# Side-chain swaps in a nanobody against a PEP-utilising enzyme mobile domain

The target is a PEP-utilising enzyme mobile domain-containing protein from an Acidimicrobiaceae bacterium.

Target sequence: MEQIGRGDPTYEFGTARGTWRRLEGPGDVLDLMDRGAEGIVAVIRDAGATFLSPIFDELAGVVCTGGTIRSHIGIVSREFRVPGVIAADLSSEPPDGTLVELDGATGTVTRIEP

Starting nanobody, numbered sequentially along the chain: QVQLQESGGGLVQAGGSLRLSCAASGTTFSENTMGWYRQAPGKEREFVATINRLGYALYADSVKGRFTISRDNAKNTVYLQMNSLKPEDTAVYYCAVRLRGIPSKKYWGQGTQVTVSS

Folding the sequences together gives this model.
Amino acid sequence: MEQIGRGDPTYEFGTARGTWRRLEGPGDVLDLMDRGAEGIVAVIRDAGATFLSPIFDELAGVVCTGGTIRSHIGIVSREFRVPGVIAADLSSEPPDGTLVELDGATGTVTRIEP
Amino acid sequence: QVQLQESGGGLVQAGGSLRLSCAASGTTFSENTMGWYRQAPGKEREFVATINRLGYALYADSVKGRFTISRDNAKNTVYLQMNSLKPEDTAVYYCAVRLRGIPSKKYWGQGTQVTVSS
């Protein structure tokens, strides 16, 4: 297992696992809205982003490299109880599809090796 | 069993309007993502519009500003309001549902024909 980043957990969610998916804007969300977002850890840059709204409540988790726990993503993470790590400092970024774990006590993001 | 029944198709002149309806049964409608797709003869089925359980809608670029998807959870029905119709909108229109928690699987209606004459 390899730690790939750390940030501020949005609430105390224990641990959460999902598959890493970098999303940059609304175009990236259409496929997930059509197919569903269960099991996805969405990875975004903008903590004020609203383009996740159509899929947010289905996500396994969210990692945001900006903002604070008071930002929009932090608010909706707590509201929908979707595990979140915000203000994340990523030391590496794995390919999309990589299984990762979020730790709600430490804010660590860990790559899970088969 | 999930069942979808489309209605409201027909023949209309270019510039006209139609409203499609799709009644759903065999599922908890309010929890699901609903969509409209279309297939013209000899072409692949293409995305038109989708609406999630919270009412957030997305549209294909070719129909933005002309088509509006909506849902009525009390009637288990999704609608497609089609305005400013063009001959290229001619197709069989299909209703689809994606069940919450079951990614990548859609259930389809039998379709309703929309024909737009010039």
């Amino acid at each position: 297992m390899e730690q790939i980043g750390r940030g501020d957990p949005t609430y105390e969610f224990g641990t959460a696992r999902g598959t890493w998916r970098r999303l940059e804007g609304p175009g990236d969300v259409l496929d997930l809205m059509d197919r569903g977002a269960e099991g996805i850890v969405a990875v975004i840059r903008d903590a004020g982003a609203t383009f996740l709204s159509p899929i947010f409540d289905e996500l396994a988790g969210v990692v945001c490299t900006g903002g604070t726990i008071r930002s929009h993503i932090g608010i909706v993470s707590r509201e929908f109880r979707v595990p979140g790590v915000i203000a994340a400092d990523l030391s590496s970024e794995p390919p999309d599809g990589t299984l990762v774990e979020l730790d709600g006590a430490t804010g660590t993001v860990t790559r899970i090796e088969p | 069993q999930v069942q979808l029944q489309e209605s409201g198709g027909g023949l209309v002149q270019a510039g006209g309007s139609l409203r499609l309806s799709c009644a759903a049964s065999g599922t908890t409608f309010s929890e699901n993502t609903m969509g409209w797709y279309r297939q013209a003869p000899g072409k692949e089925r293409e995305f038109v519009a989708t609406i999630n359980r919270l009412g957030y809608a997305l549209y294909a670029d070719s129909v933005k500003g002309r088509f509006t998807i909506s849902r009525d959870n009390a009637k288990n029905t999704v609608y497609l309001q089609m305005n400013s119709l063009k001959p290229e909108d001619t197709a069989v229109y299909y209703c689809a549902v994606r069940l919450r928690g079951i990614p990548s699987k859609k259930y389809w209606g039998q379709g309703t024909q929309v024909t737009v004459s010039s």

All structures and changes in binding are computed predictions, not measurements.

1. Leu58Ala/Gly101Asp leaves predicted affinity about the same. The starting nanobody has no reliable binding pose, so there are no earlier contacts to compare. In the variant, Ala58 in CDR2 rests against target Pro54, while Asp101 in CDR3 finds no consistent partner. The starting design remains the parent sequence.

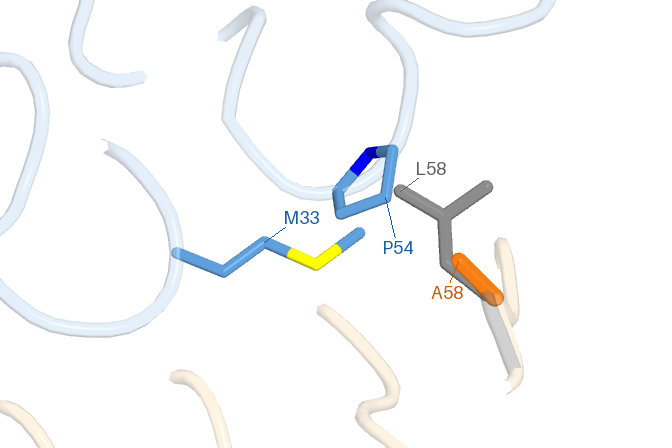
Leu58Ala near target Met33 and Pro54, with the old binder laid onto the new pose (old side chain gray, new one orange, target residues blue). These views use one predicted model apiece and draw its polar contacts as dashes; the discussion ignores those that don't recur across predictions.

2. Thr50Ser/Ala57Pro/Ser104Ala gives higher predicted affinity and becomes the parent sequence. The nanobody now has a defined pose, in which CDR2 residues Ser50 and Pro57 graze target Met33 and Pro54 respectively, and CDR3 Ala104 brushes target Arg35 and Gly36. These contacts seem too light to explain the gain. Proline restricts the backbone and may steady CDR2, but its effect is not isolated.

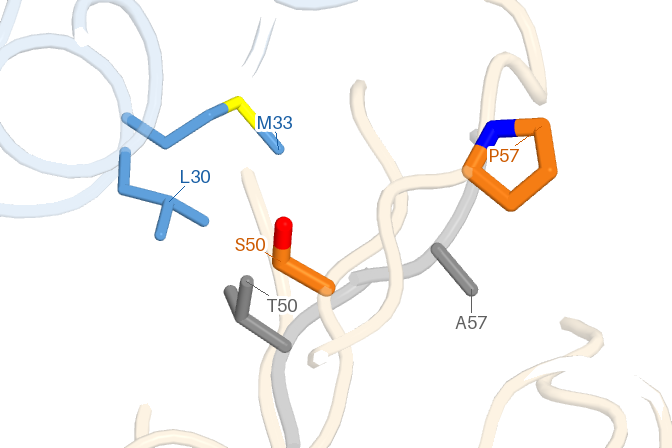
Thr50Ser and Ala57Pro with target Leu30 and Met33.

3. With Ser50Thr/Leu54Ile/Ala104Arg, predicted affinity is much lower and no reliable pose remains. In the parent sequence, CDR2 Leu54 lies against target Asp57 and Phe80, a fit that β-branched isoleucine may not reproduce. Arg104 also brings a long, positive side chain to a position beside target Arg35. The swaps are dropped.

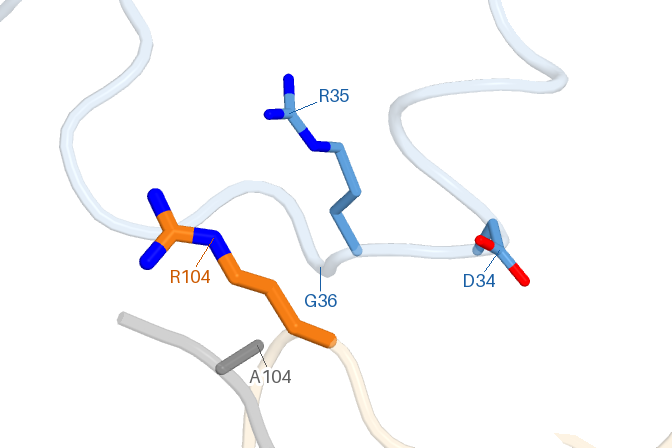
Ala104Arg with target Asp34, Arg35 and Gly36.

4. Predicted affinity is far lower for Thr33Lys/Ile51Val/Pro57Arg/Arg98Asn, which cannot be placed with confidence. The first three swaps alter only light contacts. CDR3 Arg98, however, lies along target Met33 to Gly36, hydrogen-bonds to the Met33 backbone and forms a salt bridge with target Glu58. Asparagine has neither its reach nor its charge, making this a likely contributor.

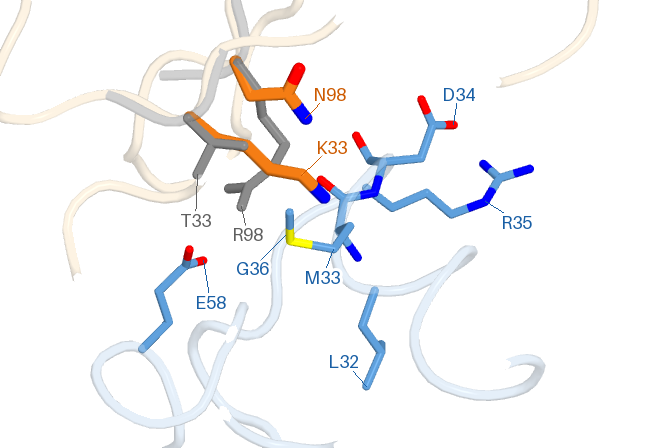
Arg98Asn and Thr33Lys laid onto the parent pose, with target Leu32 to Gly36 and Glu58.

5. Arg53Ala/Lys106His has much lower predicted affinity. The swaps remove the partners in two salt bridges, CDR2 Arg53 with target Asp57 and CDR3 Lys106 with target Asp34. Alanine is uncharged and histidine mostly so, and the accompanying loss of the pose suggests that at least one of these charge pairs matters.

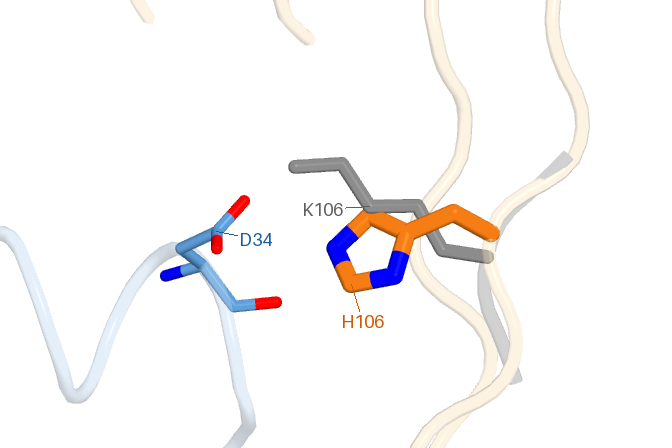
Lys106His laid onto the parent pose, with target Asp34.

6. For Tyr56Phe/Arg98Met/Gly101Thr, predicted affinity is again far lower, with no dependable pose. Methionine keeps much of the length of Arg98 but cannot supply its salt bridge or hydrogen bond. The variant also strips the hydroxyl from CDR2 Tyr56, which sits against target Ser53, and adds bulk at Gly101, close to target Glu38.

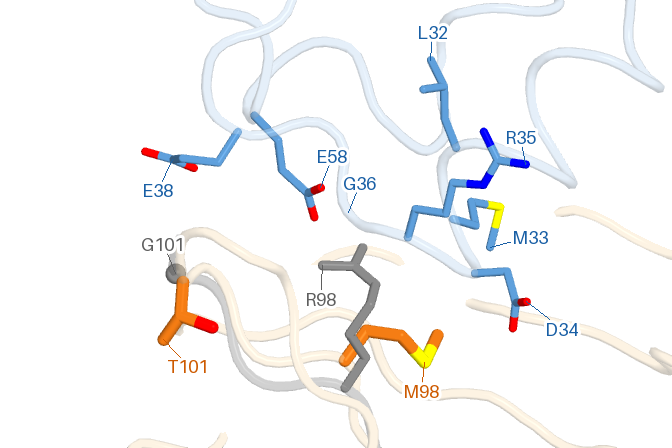
Arg98Met and Gly101Thr with target Leu32 to Gly36, Glu38 and Glu58.

7. Pro57Trp/Arg98Leu yields much lower predicted affinity and an uncertain placement. Leucine cannot pair with target Glu58, and tryptophan puts a large ring where proline only skims target Pro54. Hydrophobic bulk appears to be a poor substitute for the polar contacts of Arg98, although the swap at 57 could also be responsible.

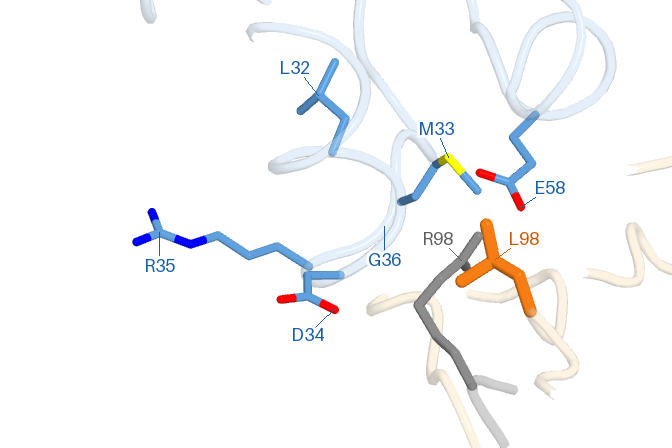
Arg98Leu with target Leu32 to Gly36 and Glu58.

8. Thr33Ser/Arg53Asn comes out far lower in predicted affinity, and the pose is lost. CDR1 Thr33 makes only glancing contact with target Met33 and Glu58, and serine is a modest change. The more evident cost is the salt bridge from Arg53 to target Asp57, which neutral asparagine cannot form.

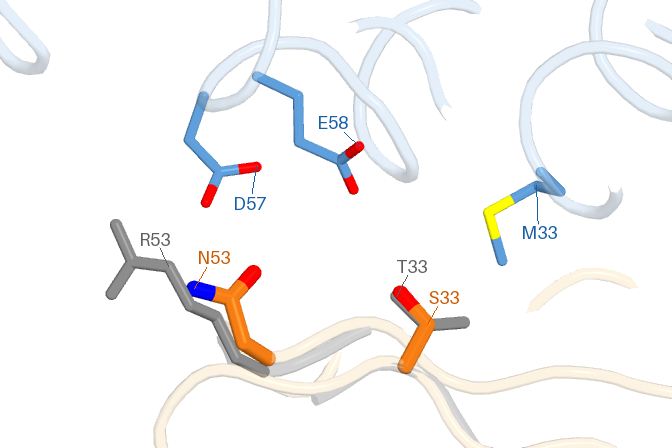
Thr33Ser and Arg53Asn laid onto the parent pose, with target Met33, Asp57 and Glu58.

9. Predicted affinity is much lower with Ser50Tyr/Leu58Ile/Gly101Glu/Ile102Ser, which has no settled pose. In the parent sequence, Leu58 fits against a hydrophobic patch of target Leu30, Met33 and Pro54. Changing its branching and adding a ring at nearby position 50 may spoil that fit. In CDR3, Ser102 gives up the bulk that Ile102 rests on target Glu38, and Glu101 may be repelled by that same acid.

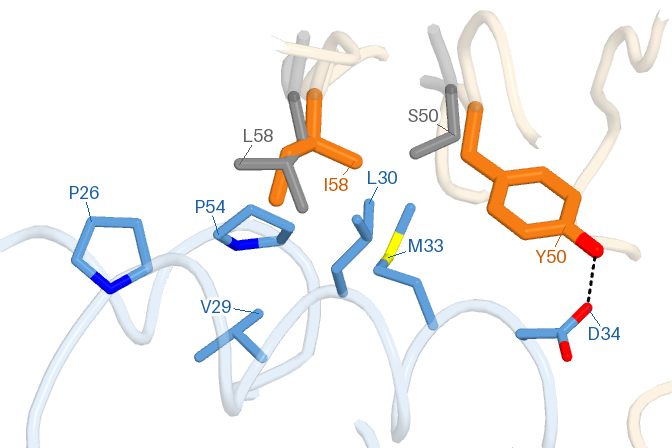
Leu58Ile and Ser50Tyr with target Pro26, Val29, Leu30, Met33, Asp34 and Pro54.

10. Thr28Ile/Pro103Gln gives much higher predicted affinity and is carried forward as the parent sequence. Neither position, in CDR1 and CDR3 respectively, contacts the target consistently before or after, but the pose shifts. Binder Thr33 takes over from Asn52 in packing against target Pro54 and hydrogen-bonding to its backbone. Asn52 now rests on target Ser53, and binder Leu54 leaves target Asp57. The effect is presumably indirect, perhaps through a change in loop shape.

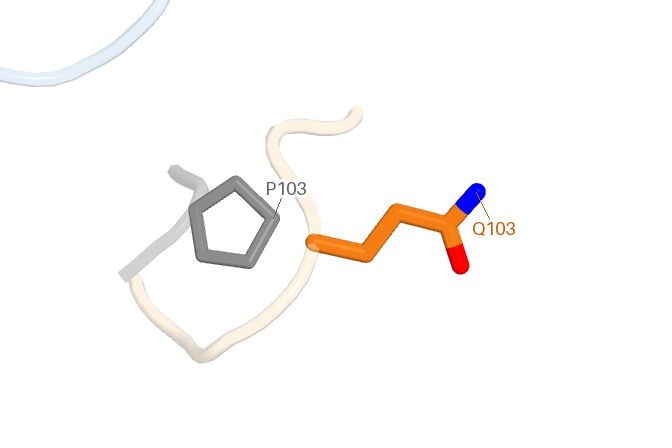
Pro103Gln with the old binder laid onto the new pose and no target residue close enough to draw.

11. Ser50Thr/Tyr56Phe/Arg98Lys/Gly101Val has far lower predicted affinity and no reliable pose. In the shifted parent pose, Tyr56 lies against target His72, Val76, Glu79 and Phe80 and hydrogen-bonds to Glu79, a bond phenylalanine cannot make. Lysine keeps the charge of Arg98 but may be unable to engage target Glu58 and the Met33 backbone at once. The other swaps enlarge residues that only graze the target.

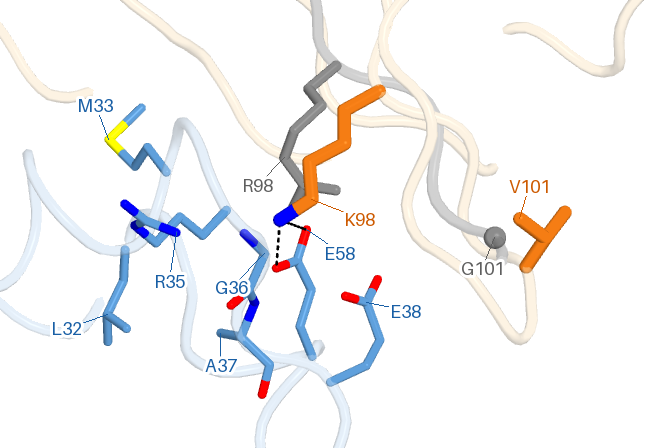
Arg98Lys and Gly101Val with target Leu32, Met33, Arg35 to Glu38 and Glu58.

12. Predicted affinity is higher for Glu31Gln/Arg100Lys/Ile102Pro/Ala104Asn, which becomes the parent sequence. Where Ala104 only brushes target Asp34 and Arg35, Asn104 hydrogen-bonds to the Arg35 backbone. CDR3 Lys100 preserves the arginine's salt bridge to target Asp57 and its packing against target Glu58. Gln31 removes a negative charge from CDR1 near target Asp57, while position 102 still has no regular contact. The new bond and reduced repulsion are both plausible contributors.

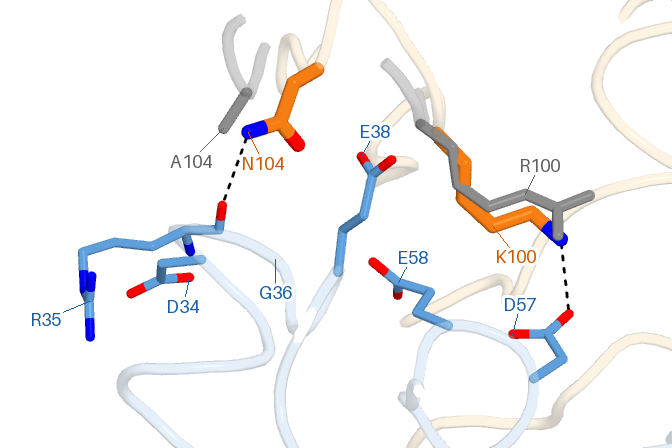
Arg100Lys and Ala104Asn with target Asp34 to Gly36, Glu38, Asp57 and Glu58.

13. With Pro57Leu/Arg98Lys/Lys100Gln, predicted affinity is much lower and the pose becomes uncertain. Glutamine cannot keep the salt bridge from position 100 to target Asp57, and lysine again replaces the branched, bond-donating tip of Arg98. The backbone of Pro57 hydrogen-bonds to target Ser53 in the parent sequence, and leucine may hold it less firmly in place.

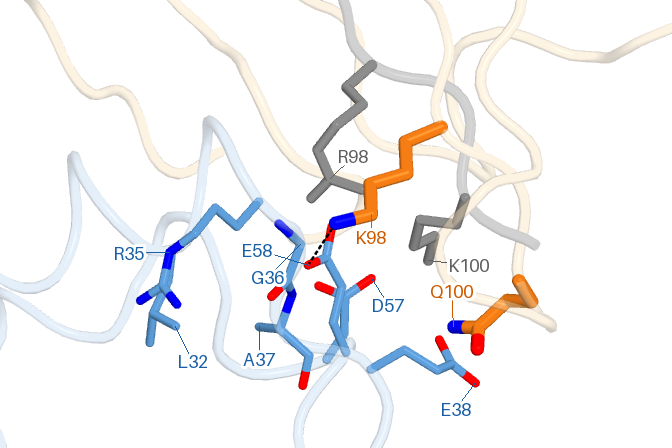
Arg98Lys and Lys100Gln with target Leu32, Arg35 to Glu38, Asp57 and Glu58.

14. Thr33Ile/Lys100Gln shows far lower predicted affinity, without a dependable pose. Isoleucine is β-branched like threonine but has no hydroxyl to offer the backbone of target Pro54. Position 100 again loses its charge beside target Asp57 and Glu58. Either change could account for the result.

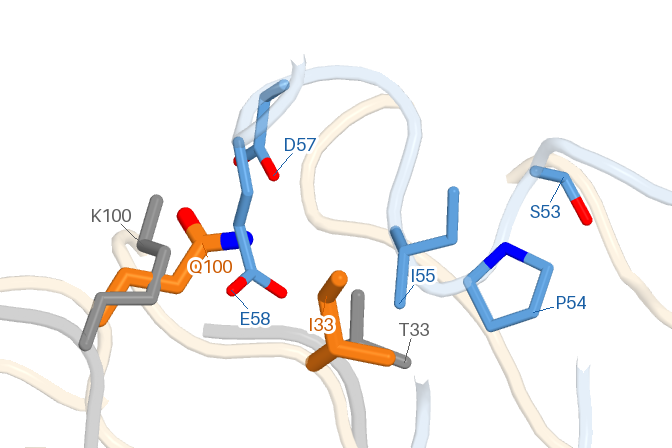
Thr33Ile and Lys100Gln laid onto the parent pose, with target Ser53 to Ile55, Asp57 and Glu58.

15. Asn52His/Tyr56Arg/Pro57Asp leaves predicted affinity much lower and the nanobody without a clear placement. All three swaps affect CDR2 contacts. Asn52 and Pro57 both hydrogen-bond to target Ser53, and a larger histidine or a charged aspartate could disturb that arrangement. Arg56 might pair with target Glu79, but lacks the aromatic ring that suits target Val76 and Phe80.

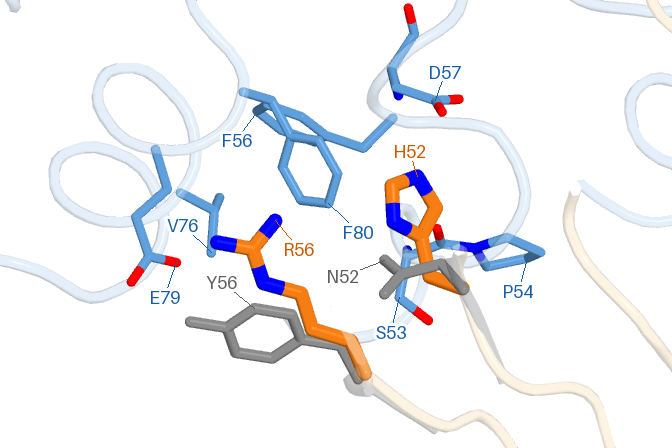
Tyr56Arg and Asn52His laid onto the parent pose, with target Ser53, Pro54, Phe56, Asp57, Val76, Glu79 and Phe80.

16. Predicted affinity is far lower for Thr33Ala/Pro57Ile/Asn104Trp, and no pose is well supported. The swaps alter residues that hydrogen-bond to target Pro54, Ser53 and Arg35 respectively. Alanine has no hydroxyl, isoleucine lacks proline's constraint, and tryptophan may be too large for the space beside target Arg35.

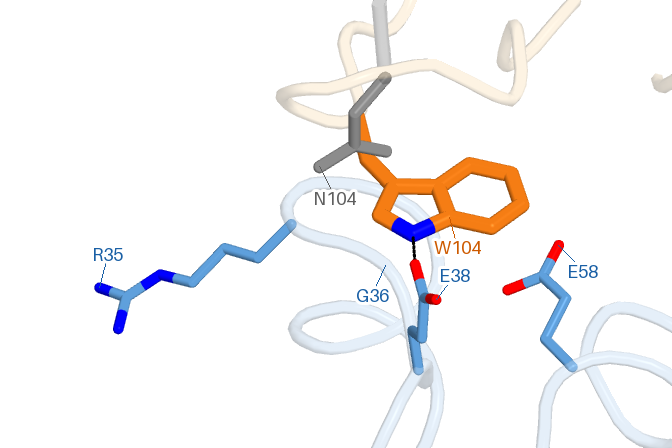
Asn104Trp with target Arg35, Gly36, Glu38 and Glu58.

17. Thr33Trp/Lys106Tyr results in much lower predicted affinity and loss of the pose. Tryptophan probably crowds the spot where Thr33 meets target Pro54, and tyrosine cannot replace the salt bridge from Lys106 to target Asp34.

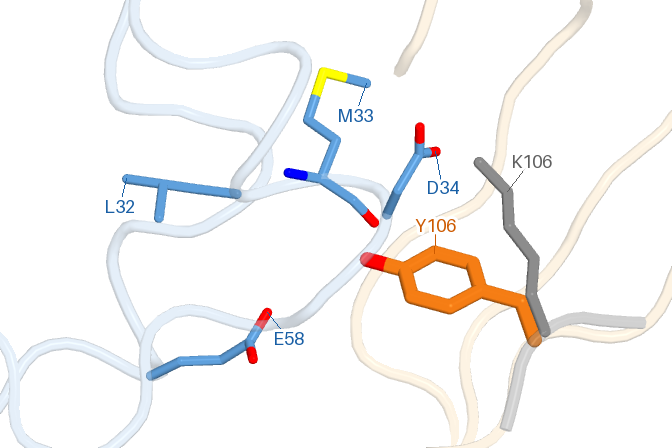
Thr33Trp and Lys106Tyr laid onto the parent pose, with target Leu32 to Asp34 and Glu58.

18. For Ser50Leu/Tyr56Gln/Leu58Trp, predicted affinity is far lower, with no trustworthy pose. Leu58 fits against target Phe51 and Pro54 in the parent sequence, and Ser50 skims target Met33 and Pro54, so enlarging both may overfill the area. Gln56 can still hydrogen-bond in principle, but gives up the ring that covers target His72, Val76 and Phe80.

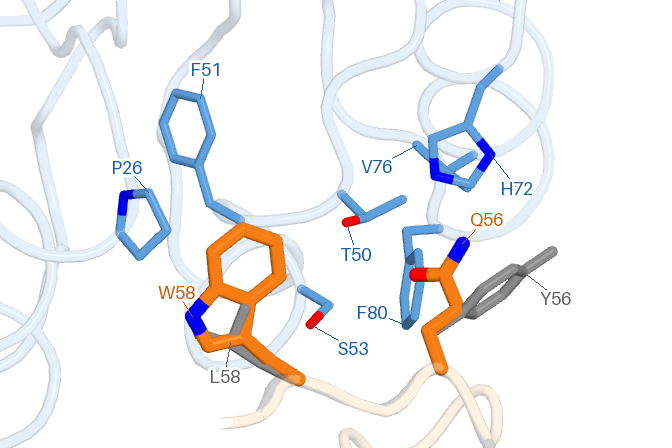
Leu58Trp and Tyr56Gln laid onto the parent pose, with target Pro26, Thr50, Phe51, Ser53, His72, Val76 and Phe80.

The best design is variant 12, which accumulates the swaps of variants 2, 10 and 12. Its predicted affinity is much higher than that of the starting nanobody, and its interface is modelled with confidence.

Final sequence: QVQLQESGGGLVQAGGSLRLSCAASGTIFSQNTMGWYRQAPGKEREFVASINRLGYPLYADSVKGRFTISRDNAKNTVYLQMNSLKPEDTAVYYCAVRLKGPQNKKYWGQGTQVTVSS

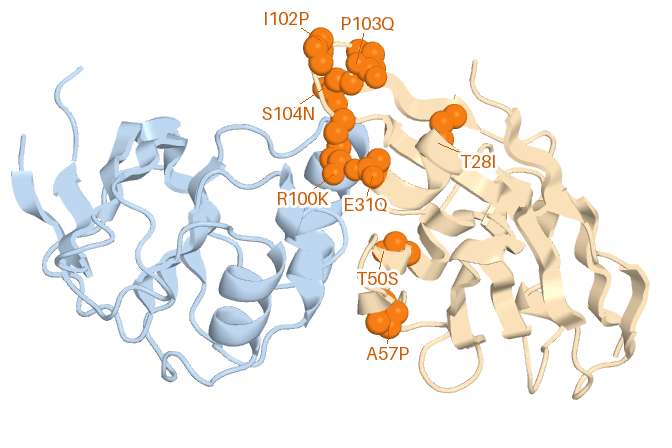
The final complex, with the target pale blue, the binder pale orange and side chains that differ from the start as orange spheres.

The predictions favor a binder that meets this target's acidic residues with positive charges: Arg53 and Lys100 at target Asp57, Arg98 at target Glu58, and Lys106 at target Asp34. Position 100 accommodates lysine or arginine, whereas position 98 appears to need arginine, which also bonds to the target Met33 backbone. Compact polar residues suit the target's exposed backbone, with Thr33 at target Pro54, Asn52 at target Ser53 and Asn104 at target Arg35. Pro57 adds a bond to target Ser53 through its own backbone.

The favored packing sets Tyr56 against the target helix from His72 to Phe80, with a hydrogen bond to Glu79, and Leu54 beside it on target Glu79 and Phe80. Leu58 covers target Phe51 and Pro54, and framework Phe47 covers target Leu30 and Met33. Ile28 and Gln103 are worth keeping as a pair, although neither contacts the target steadily.

The predictions argue against neutralizing the salt bridges, replacing Thr33, Tyr56 or Pro57, and adding bulk at positions 50, 58 and 101 or a large side chain at 104. Because every variant combines several swaps, these preferences for individual positions remain inferences.